Student: The target is a bacterial metallopeptidase family protein, with this sequence: MVNLSQKEFDRMVHLAIRRIPEAIRKQLHNIIITVQRRPSRKLLAELDLPADEPLLGIFQGTPLTERSATVPPLYPDTIFLFQEPLEAMCANLEELQLEIEITVVHEVAHYLGMGEAELAALGYE

The starting nanobody, numbered sequentially along its chain, is: QVQLQESGGGLVQPGGSLRLSCAASGTSVSTGYMGWYRQAPGKERELVASITSLGGTVYAESVEGRFTISRDNVKNTLYLQMNSLKPEDTAMYYCRDLWKNSWGQGTQVTVSS

In silico complex, binder last:
């Protein structure tokens, strides 16, 4: 069971981001990445998910394919990472780094409107 | 289109075992983020077990040590091995692809004497 301080977890996120392929990583300069301890009950209810859902991360914002040129977004494009579920799924720090990488990539795919075939071509599903 | 089809449910006595299967198409069980959920009558749907692409697993406290989530990459099938079944395990069980937010139709498990 992995159990990091918030500072240690933030460092792991930075290390994981550097492993992300350049085509995807360059998109992150337009996206806020933030860490929360766990998903809130309000968020899970809004997503129609069980209260114990092990949600690893989520993109909140307007995907590029849906963005209006004349209607600004209500809040900045943000990927939330949830520390407790991520740590619970991992036996060691190497697995945690990889799981964070995978989670960020899937959430960036939402931002880009990336399809399953495009994500698979980059080595993610 | 993702399709998830559960099977293996049924009536079983307390202390018995069942293995649930979830045959998947349109998604890869071996590299996906998959889970089993259940819903008993009058209760909210709850997580039973999940498995990440890296093989990391999480179990609900009520089933830990009794249930095992696993997958067969050749058959593209997710499994839930349920041992030492109790009446409180009675529920409709659902397979889910967590990244694609796709649900199966469910399979009924009934544990009664």

Tutor: The structures and the changes in binding all come from a computational model, and none is measured.

Student: Do Tyr33His and Gly56Asn together reduce the binder's affinity? Tyr33 in CDR1 hydrogen-bonds to the backbone of target Pro54 and rests against Leu56, while Gly56 in CDR2 grazes target Met89.

Tutor: Yes, predicted affinity decreases, so the start remains the running best. No reliable bound arrangement emerges. The shorter histidine may miss the backbone bond, but either change could be responsible.

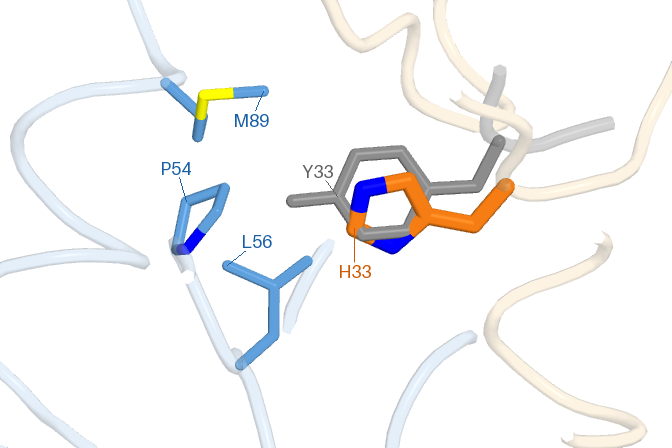
Tyr33His, with the old side chain in gray, the new one in orange and target Pro54, Leu56 and Met89 in blue. The close-ups each come from a single predicted structure, whose polar contacts are dashed; a bond that most other predictions lack is treated as absent in the text.

Student: Tell me whether a variant with Thr31Ile and Ile51Tyr loses or gains affinity. Thr31 in CDR1 hydrogen-bonds to target Glu125, and Ile51 in CDR2 brushes target Met89.

Tutor: It loses a great deal of predicted affinity, and its placement is uncertain. Isoleucine lacks threonine's hydroxyl and tyrosine adds bulk, but their effects can't be separated.

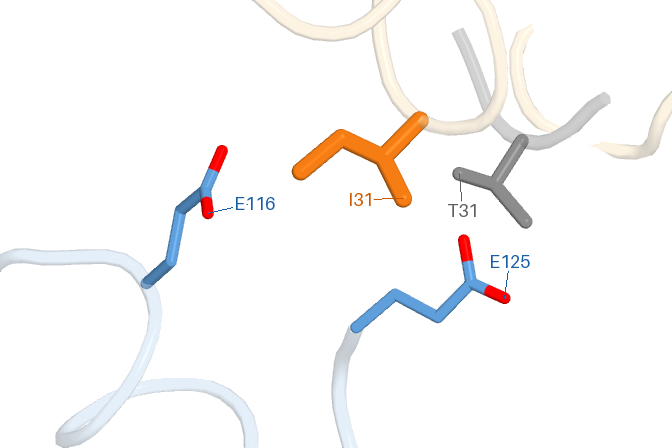
Thr31Ile beside target Glu116 and Glu125.

Student: What would you anticipate from Trp99His? This CDR3 tryptophan lies against His106 on a target helix.

Tutor: A steep decline in predicted binding, again without a dependable model of the complex. The smaller, more polar ring probably can't replace tryptophan's broad surface.

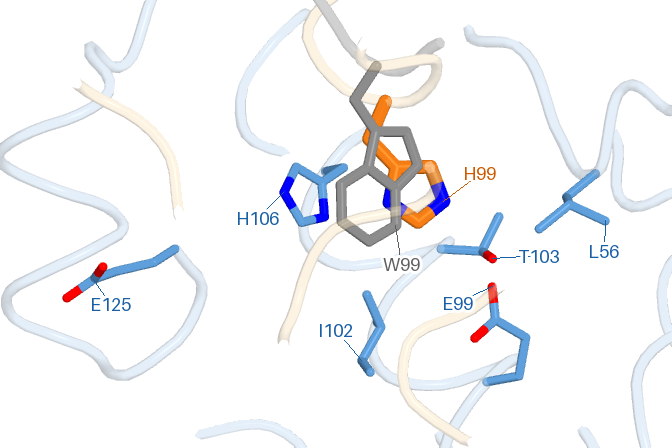
Trp99His with target residues including Ile102, Thr103 and His106.

Student: Does combining Gly56Leu with Lys100Tyr reduce affinity? Gly56 skims target Met89, and Lys100 in CDR3 forms a salt bridge with target Glu116.

Tutor: Yes, predicted affinity falls sharply, and the binder has no clear placement. Losing the positive charge or the glycine's flexibility could each hurt.

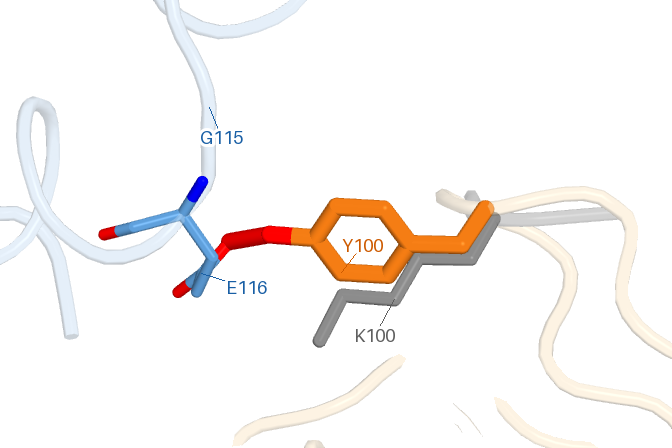
Lys100Tyr near target Gly115 and Glu116.

Student: Does the Thr52Ser variant lose or gain? Thr52 in CDR2 sits against target Met89 and Glu99.

Tutor: It gains predicted affinity and becomes the running best. Serine keeps the Met89 contact, though binder Ser28 loses a hydrogen bond to target Glu125. The contacts don't explain the gain, but shedding a methyl group may ease a tight fit.

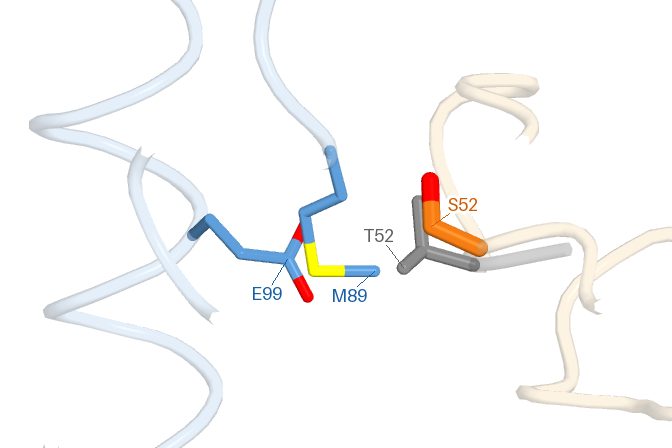
Thr52Ser with target Met89 and Glu99.

Student: What do you expect from Ser28Thr? Ser28 in CDR1 now only grazes target Glu125.

Tutor: Essentially no change in predicted binding, so serine stays. Threonine makes the same faint contact, and its methyl group seems to find nothing to do.

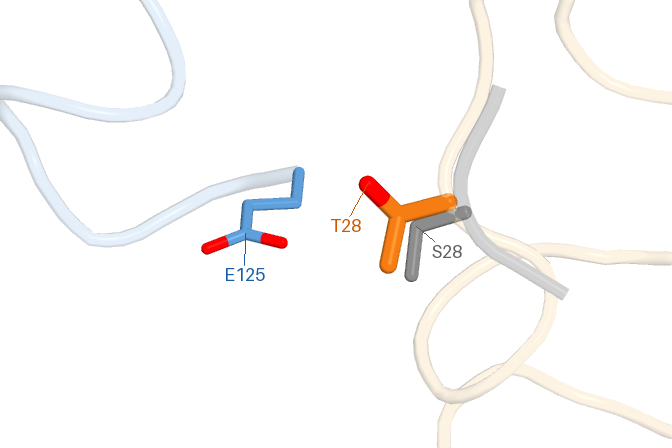
Ser28Thr beside target Glu125.

Student: Does Leu98Gln reduce affinity? The binder's Leu98, in CDR3, leans on Pro54 in a target loop.

Tutor: No, predicted affinity increases, and this becomes the running best. Glutamine lightly touches target Glu53, Leu55 and Leu56, and framework Tyr37 settles against Glu53. Binder Glu46 no longer sits close to the like charge of target Asp52, although binder Leu47 loses its backbone bond to that aspartate. The benefit may come from a better seating of this acidic loop.

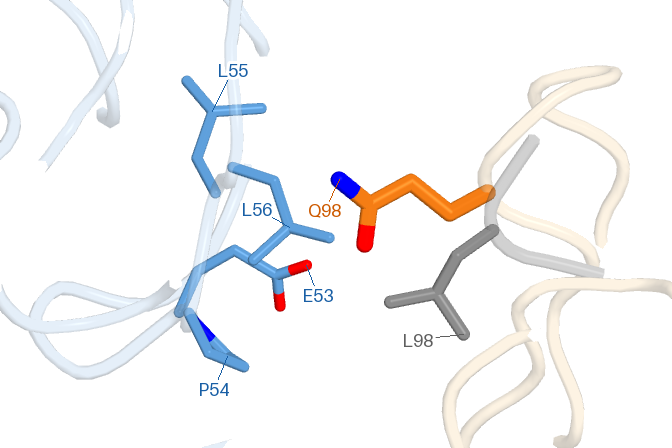
Leu98Gln along target Glu53, Pro54, Leu55 and Leu56.

Student: Tell me whether Ser52Leu loses or gains. In the running best, Ser52 touches target Met89 and hydrogen-bonds to target Glu99.

Tutor: It loses predicted affinity. Leucine touches both but cannot make the side-chain hydrogen bond. Binder Leu54 also comes away from target Ile102, and binder Val58 from target Ala88. Since serine outdoes threonine too, this spot probably has room for only a small residue.

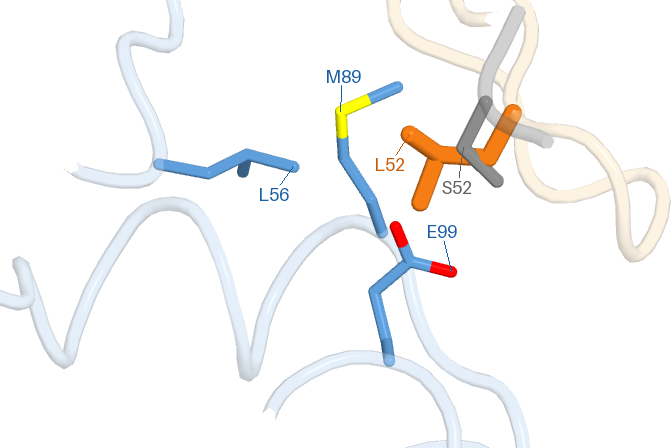
Ser52Leu among target Leu56, Met89 and Glu99.

Student: What would you anticipate from Ser28Thr with Gln98 in place? Here Ser28 has no lasting contact with the target.

Tutor: Essentially no predicted change, and it isn't kept. Threonine brushes target Glu125 and binder Leu47 picks up a contact with target Asp52, apparently too little to matter.

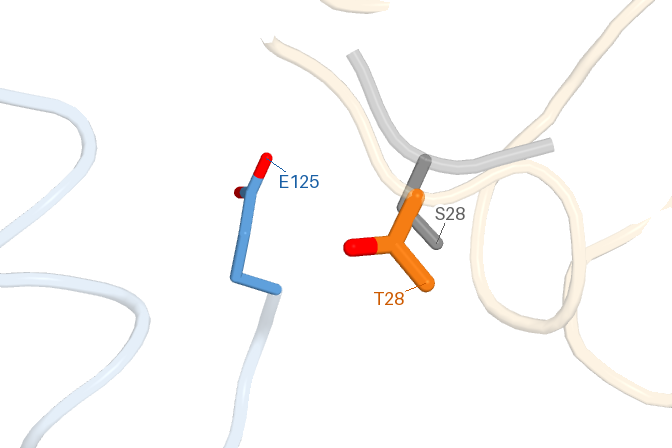
Ser28Thr near target Glu125.

Student: Do Ser53Tyr and Val58Ile, both in CDR2, reduce affinity? Ser53 touches target Ile102, and Val58 lies on target Ala88 and Met89.

Tutor: No, predicted affinity rises, and both enter the running best. Tyr53 spreads across target Leu56, Ile102, Thr103 and His106, while its backbone hydrogen-bonds to Glu99. Ile58 keeps valine's partners and also reaches target Pro54. Elsewhere, target Glu116 trades its salt bridge with binder Lys100 for a hydrogen bond with binder Thr27. Both larger side chains plausibly fill empty space, though this variant can't divide the credit.

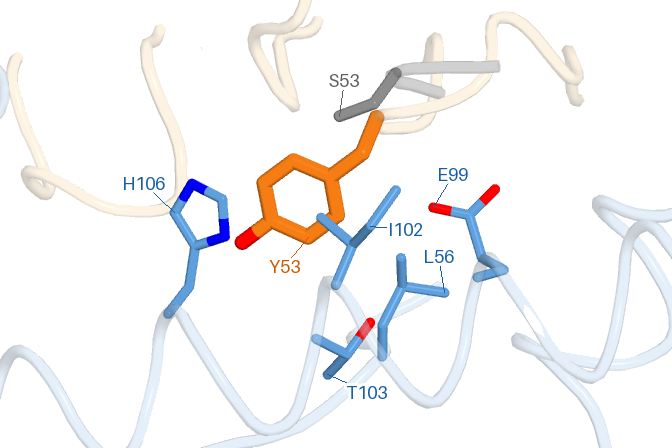
Ser53Tyr with target Leu56, Glu99, Ile102, Thr103 and His106.

Student: Does Tyr53Gln lose or gain relative to that running best? It replaces the ring lying between target Leu56 and the helix bearing Ile102 and His106.

Tutor: It loses predicted affinity. Of tyrosine's partners, glutamine retains only Ile102, and the return of the Lys100 salt bridge doesn't compensate. With Ile58 unchanged, this suggests the ring itself contributes.

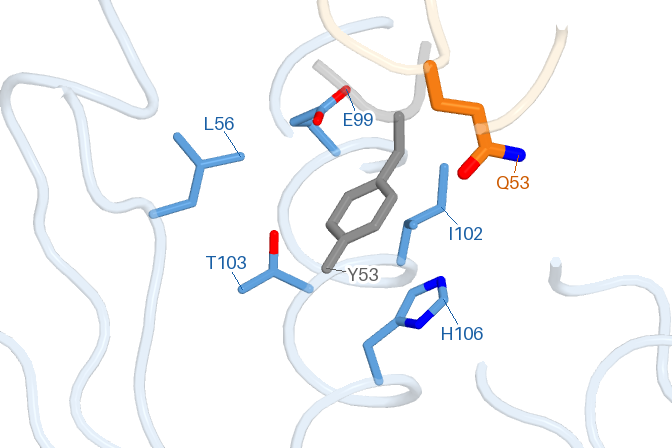
Tyr53Gln with target Leu56, Ile102, Thr103 and His106.

Student: What outcome would you expect for Ser50Glu? Ser50 in CDR2 rests on target Pro54.

Tutor: A large decline in predicted binding. Glutamate still touches Pro54 but brings a negative charge close to target Glu53. Binder Leu47 loses target Pro50 and Asp52, and binder Tyr53 loses target Leu56. Repulsion, perhaps with crowding, likely unsettles the loop.

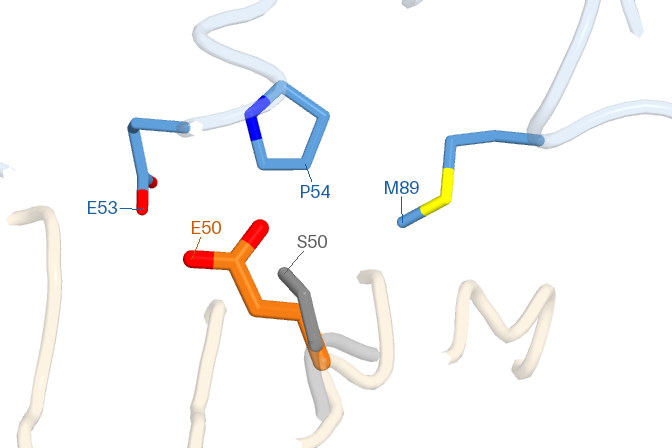
Ser50Glu near target Glu53, Pro54 and Met89.

Student: Does Arg96Ile reduce affinity? Arg96, at the base of CDR3, now lies against target Leu49.

Tutor: Yes, predicted affinity drops a long way. Isoleucine makes no persistent target contact, and binder Leu47 and Ser50 slip off target Pro50 and Pro54, respectively. Arginine's reach and positive charge probably suit this acidic loop, where it forms a salt bridge with Glu53 in the starting design.

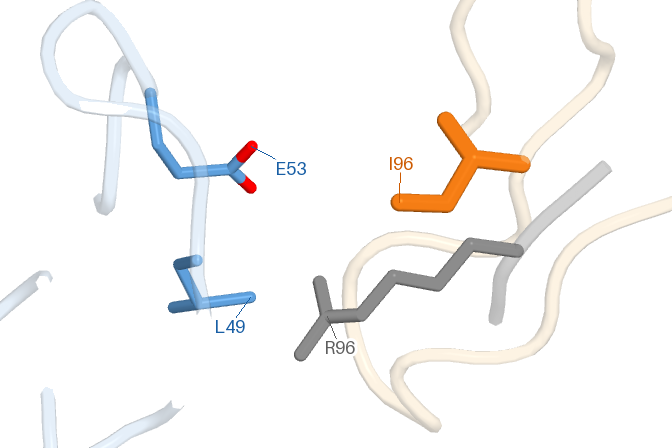
Arg96Ile beside target Leu49 and Glu53.

Student: Tell me whether Trp99Ile loses or gains. In the running best, Trp99 nestles among target His106, Ala109, His110, Glu116 and Leu119, hydrogen-bonding to His110 and the backbone of His106.

Tutor: It loses heavily in the prediction. Isoleucine touches only His106, and the hydrogen bonds vanish. Histidine also fares badly here, so neither a smaller ring nor hydrophobicity alone seems enough. The site appears to need tryptophan's large, flat ring together with its NH donor.

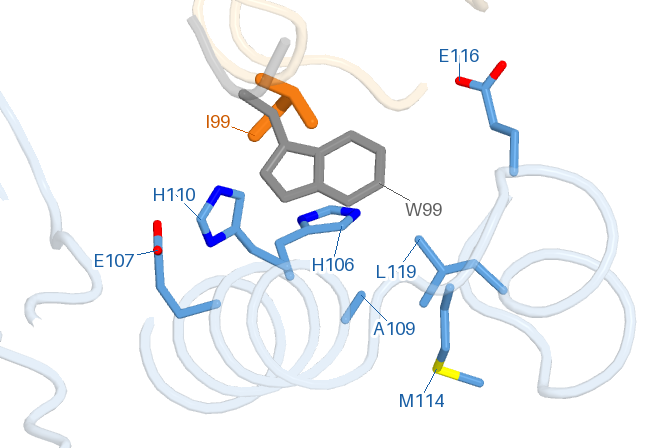
Trp99Ile with target residues including His106, Ala109, His110, Glu116 and Leu119.

Student: What would you anticipate from Tyr53Arg? The tyrosine covers target Leu56, Ile102, Thr103 and His106, with its backbone bonded to Glu99.

Tutor: A decline in predicted binding. Arginine keeps Ile102 and hydrogen-bonds to the backbone of target Tyr124, but gives up the rest. As with glutamine, a flexible polar chain seems to fill this space less well than a ring, even with a charge that complements the acidic target.

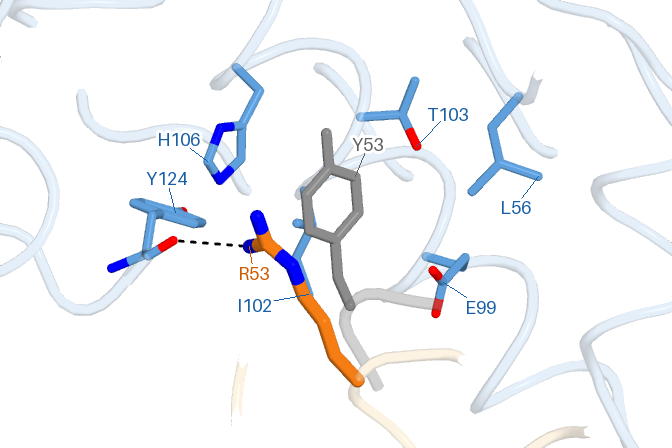
Tyr53Arg with target residues including Glu99, Ile102, His106 and Tyr124.

Student: Does Leu54Tyr reduce affinity? The binder's Leu54, in CDR2, fits against target Glu95, Leu98, Glu99 and Ile102, and its backbone hydrogen-bonds to Glu99.

Tutor: Yes, predicted affinity decreases greatly. Tyrosine loses Glu95 and the backbone bond, while binder Leu47 and Ser50 lose contacts with the target's acidic loop. The ring may be too bulky for this stretch of helix, shifting the whole binder.

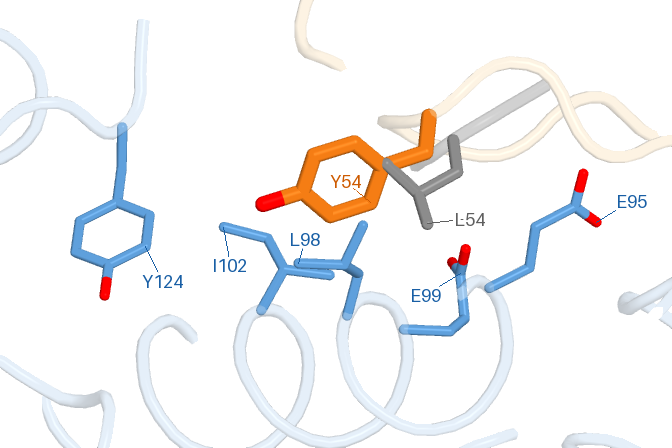
Leu54Tyr against target residues including Glu95, Leu98, Glu99 and Ile102.

Student: Does the Tyr33Phe variant lose or gain? Tyr33 still touches target Leu56 and hydrogen-bonds to the backbone of target Pro54.

Tutor: It loses a lot of predicted affinity. Phenylalanine touches target Leu56 and Met89 but makes no hydrogen bond, and binder Ser50 and Tyr53 lose their contacts with Pro54 and Leu56, respectively. Only a hydroxyl is removed, so that group probably pins the target loop in place.

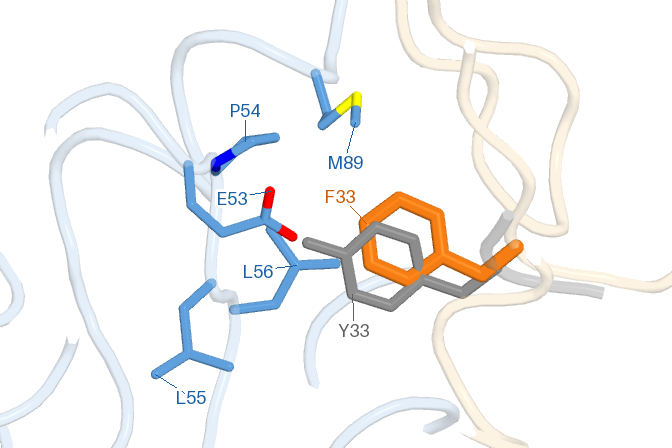
Tyr33Phe with target residues including Pro54, Leu56 and Met89.

Student: What would you expect from Ser28Leu? In the running best, Ser28 hydrogen-bonds to target Glu125.

Tutor: Essentially no change in predicted binding, so serine stays. The Glu125 bond goes, and the leucine's backbone bonds to target Glu116 instead. Taken with the threonine variants, this suggests the side chain matters little here.

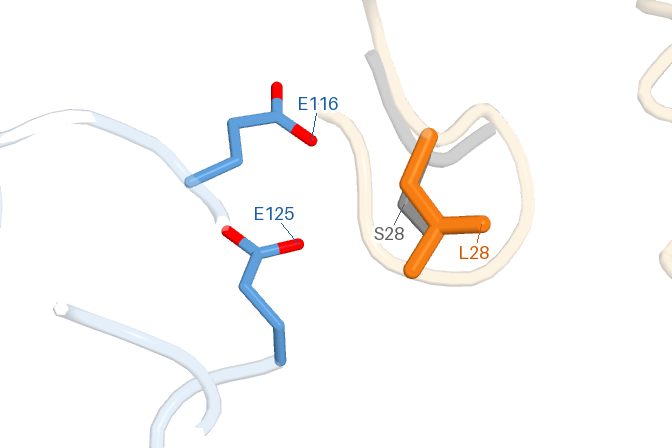
Ser28Leu near target Glu116 and Glu125.

Student: Which design is best overall?

Tutor: The one carrying Thr52Ser, Ser53Tyr, Val58Ile and Leu98Gln. It is predicted to bind far better than the start, and its interface is modelled with confidence. Its sequence is: QVQLQESGGGLVQPGGSLRLSCAASGTSVSTGYMGWYRQAPGKERELVASISYLGGTIYAESVEGRFTISRDNVKNTLYLQMNSLKPEDTAMYYCRDQWKNSWGQGTQVTVSS

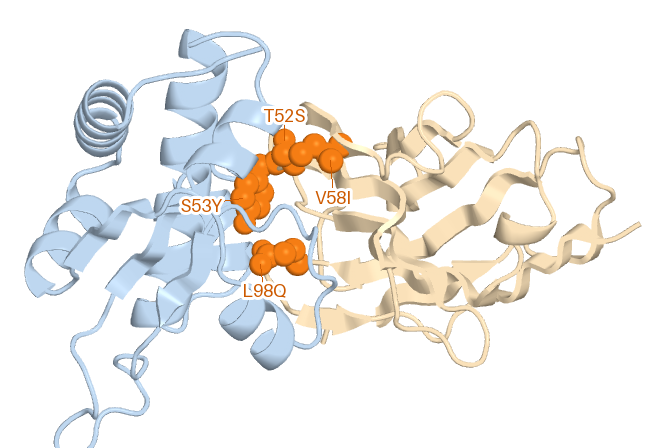
The whole final complex, with the target in pale blue, the binder in pale orange and the side chains that differ from the start as orange spheres.

Student: What does this target want from a binder?

Tutor: The predictions favor two aromatic anchors: binder Trp99 against target His106 and His110, and binder Tyr33 offering its hydroxyl to the backbone of target Pro54. In CDR2 they favor a small serine at 52 beside target Glu99, a tyrosine at 53 reaching from target Leu56 to His106, and a leucine at 54 against target Leu98 and Ile102. Isoleucine fits at 58, though it is never tested alone. Facing the target's acidic loop, they favor binder Ser50, the long, positive Arg96 and glutamine over leucine at 98. Binder position 28 appears tolerant.

They argue against a negative charge near target Glu53, added bulk at binder positions 52 and 54, flexible polar chains at 53, a short hydrophobic residue at 96, and any trimming of the two anchors.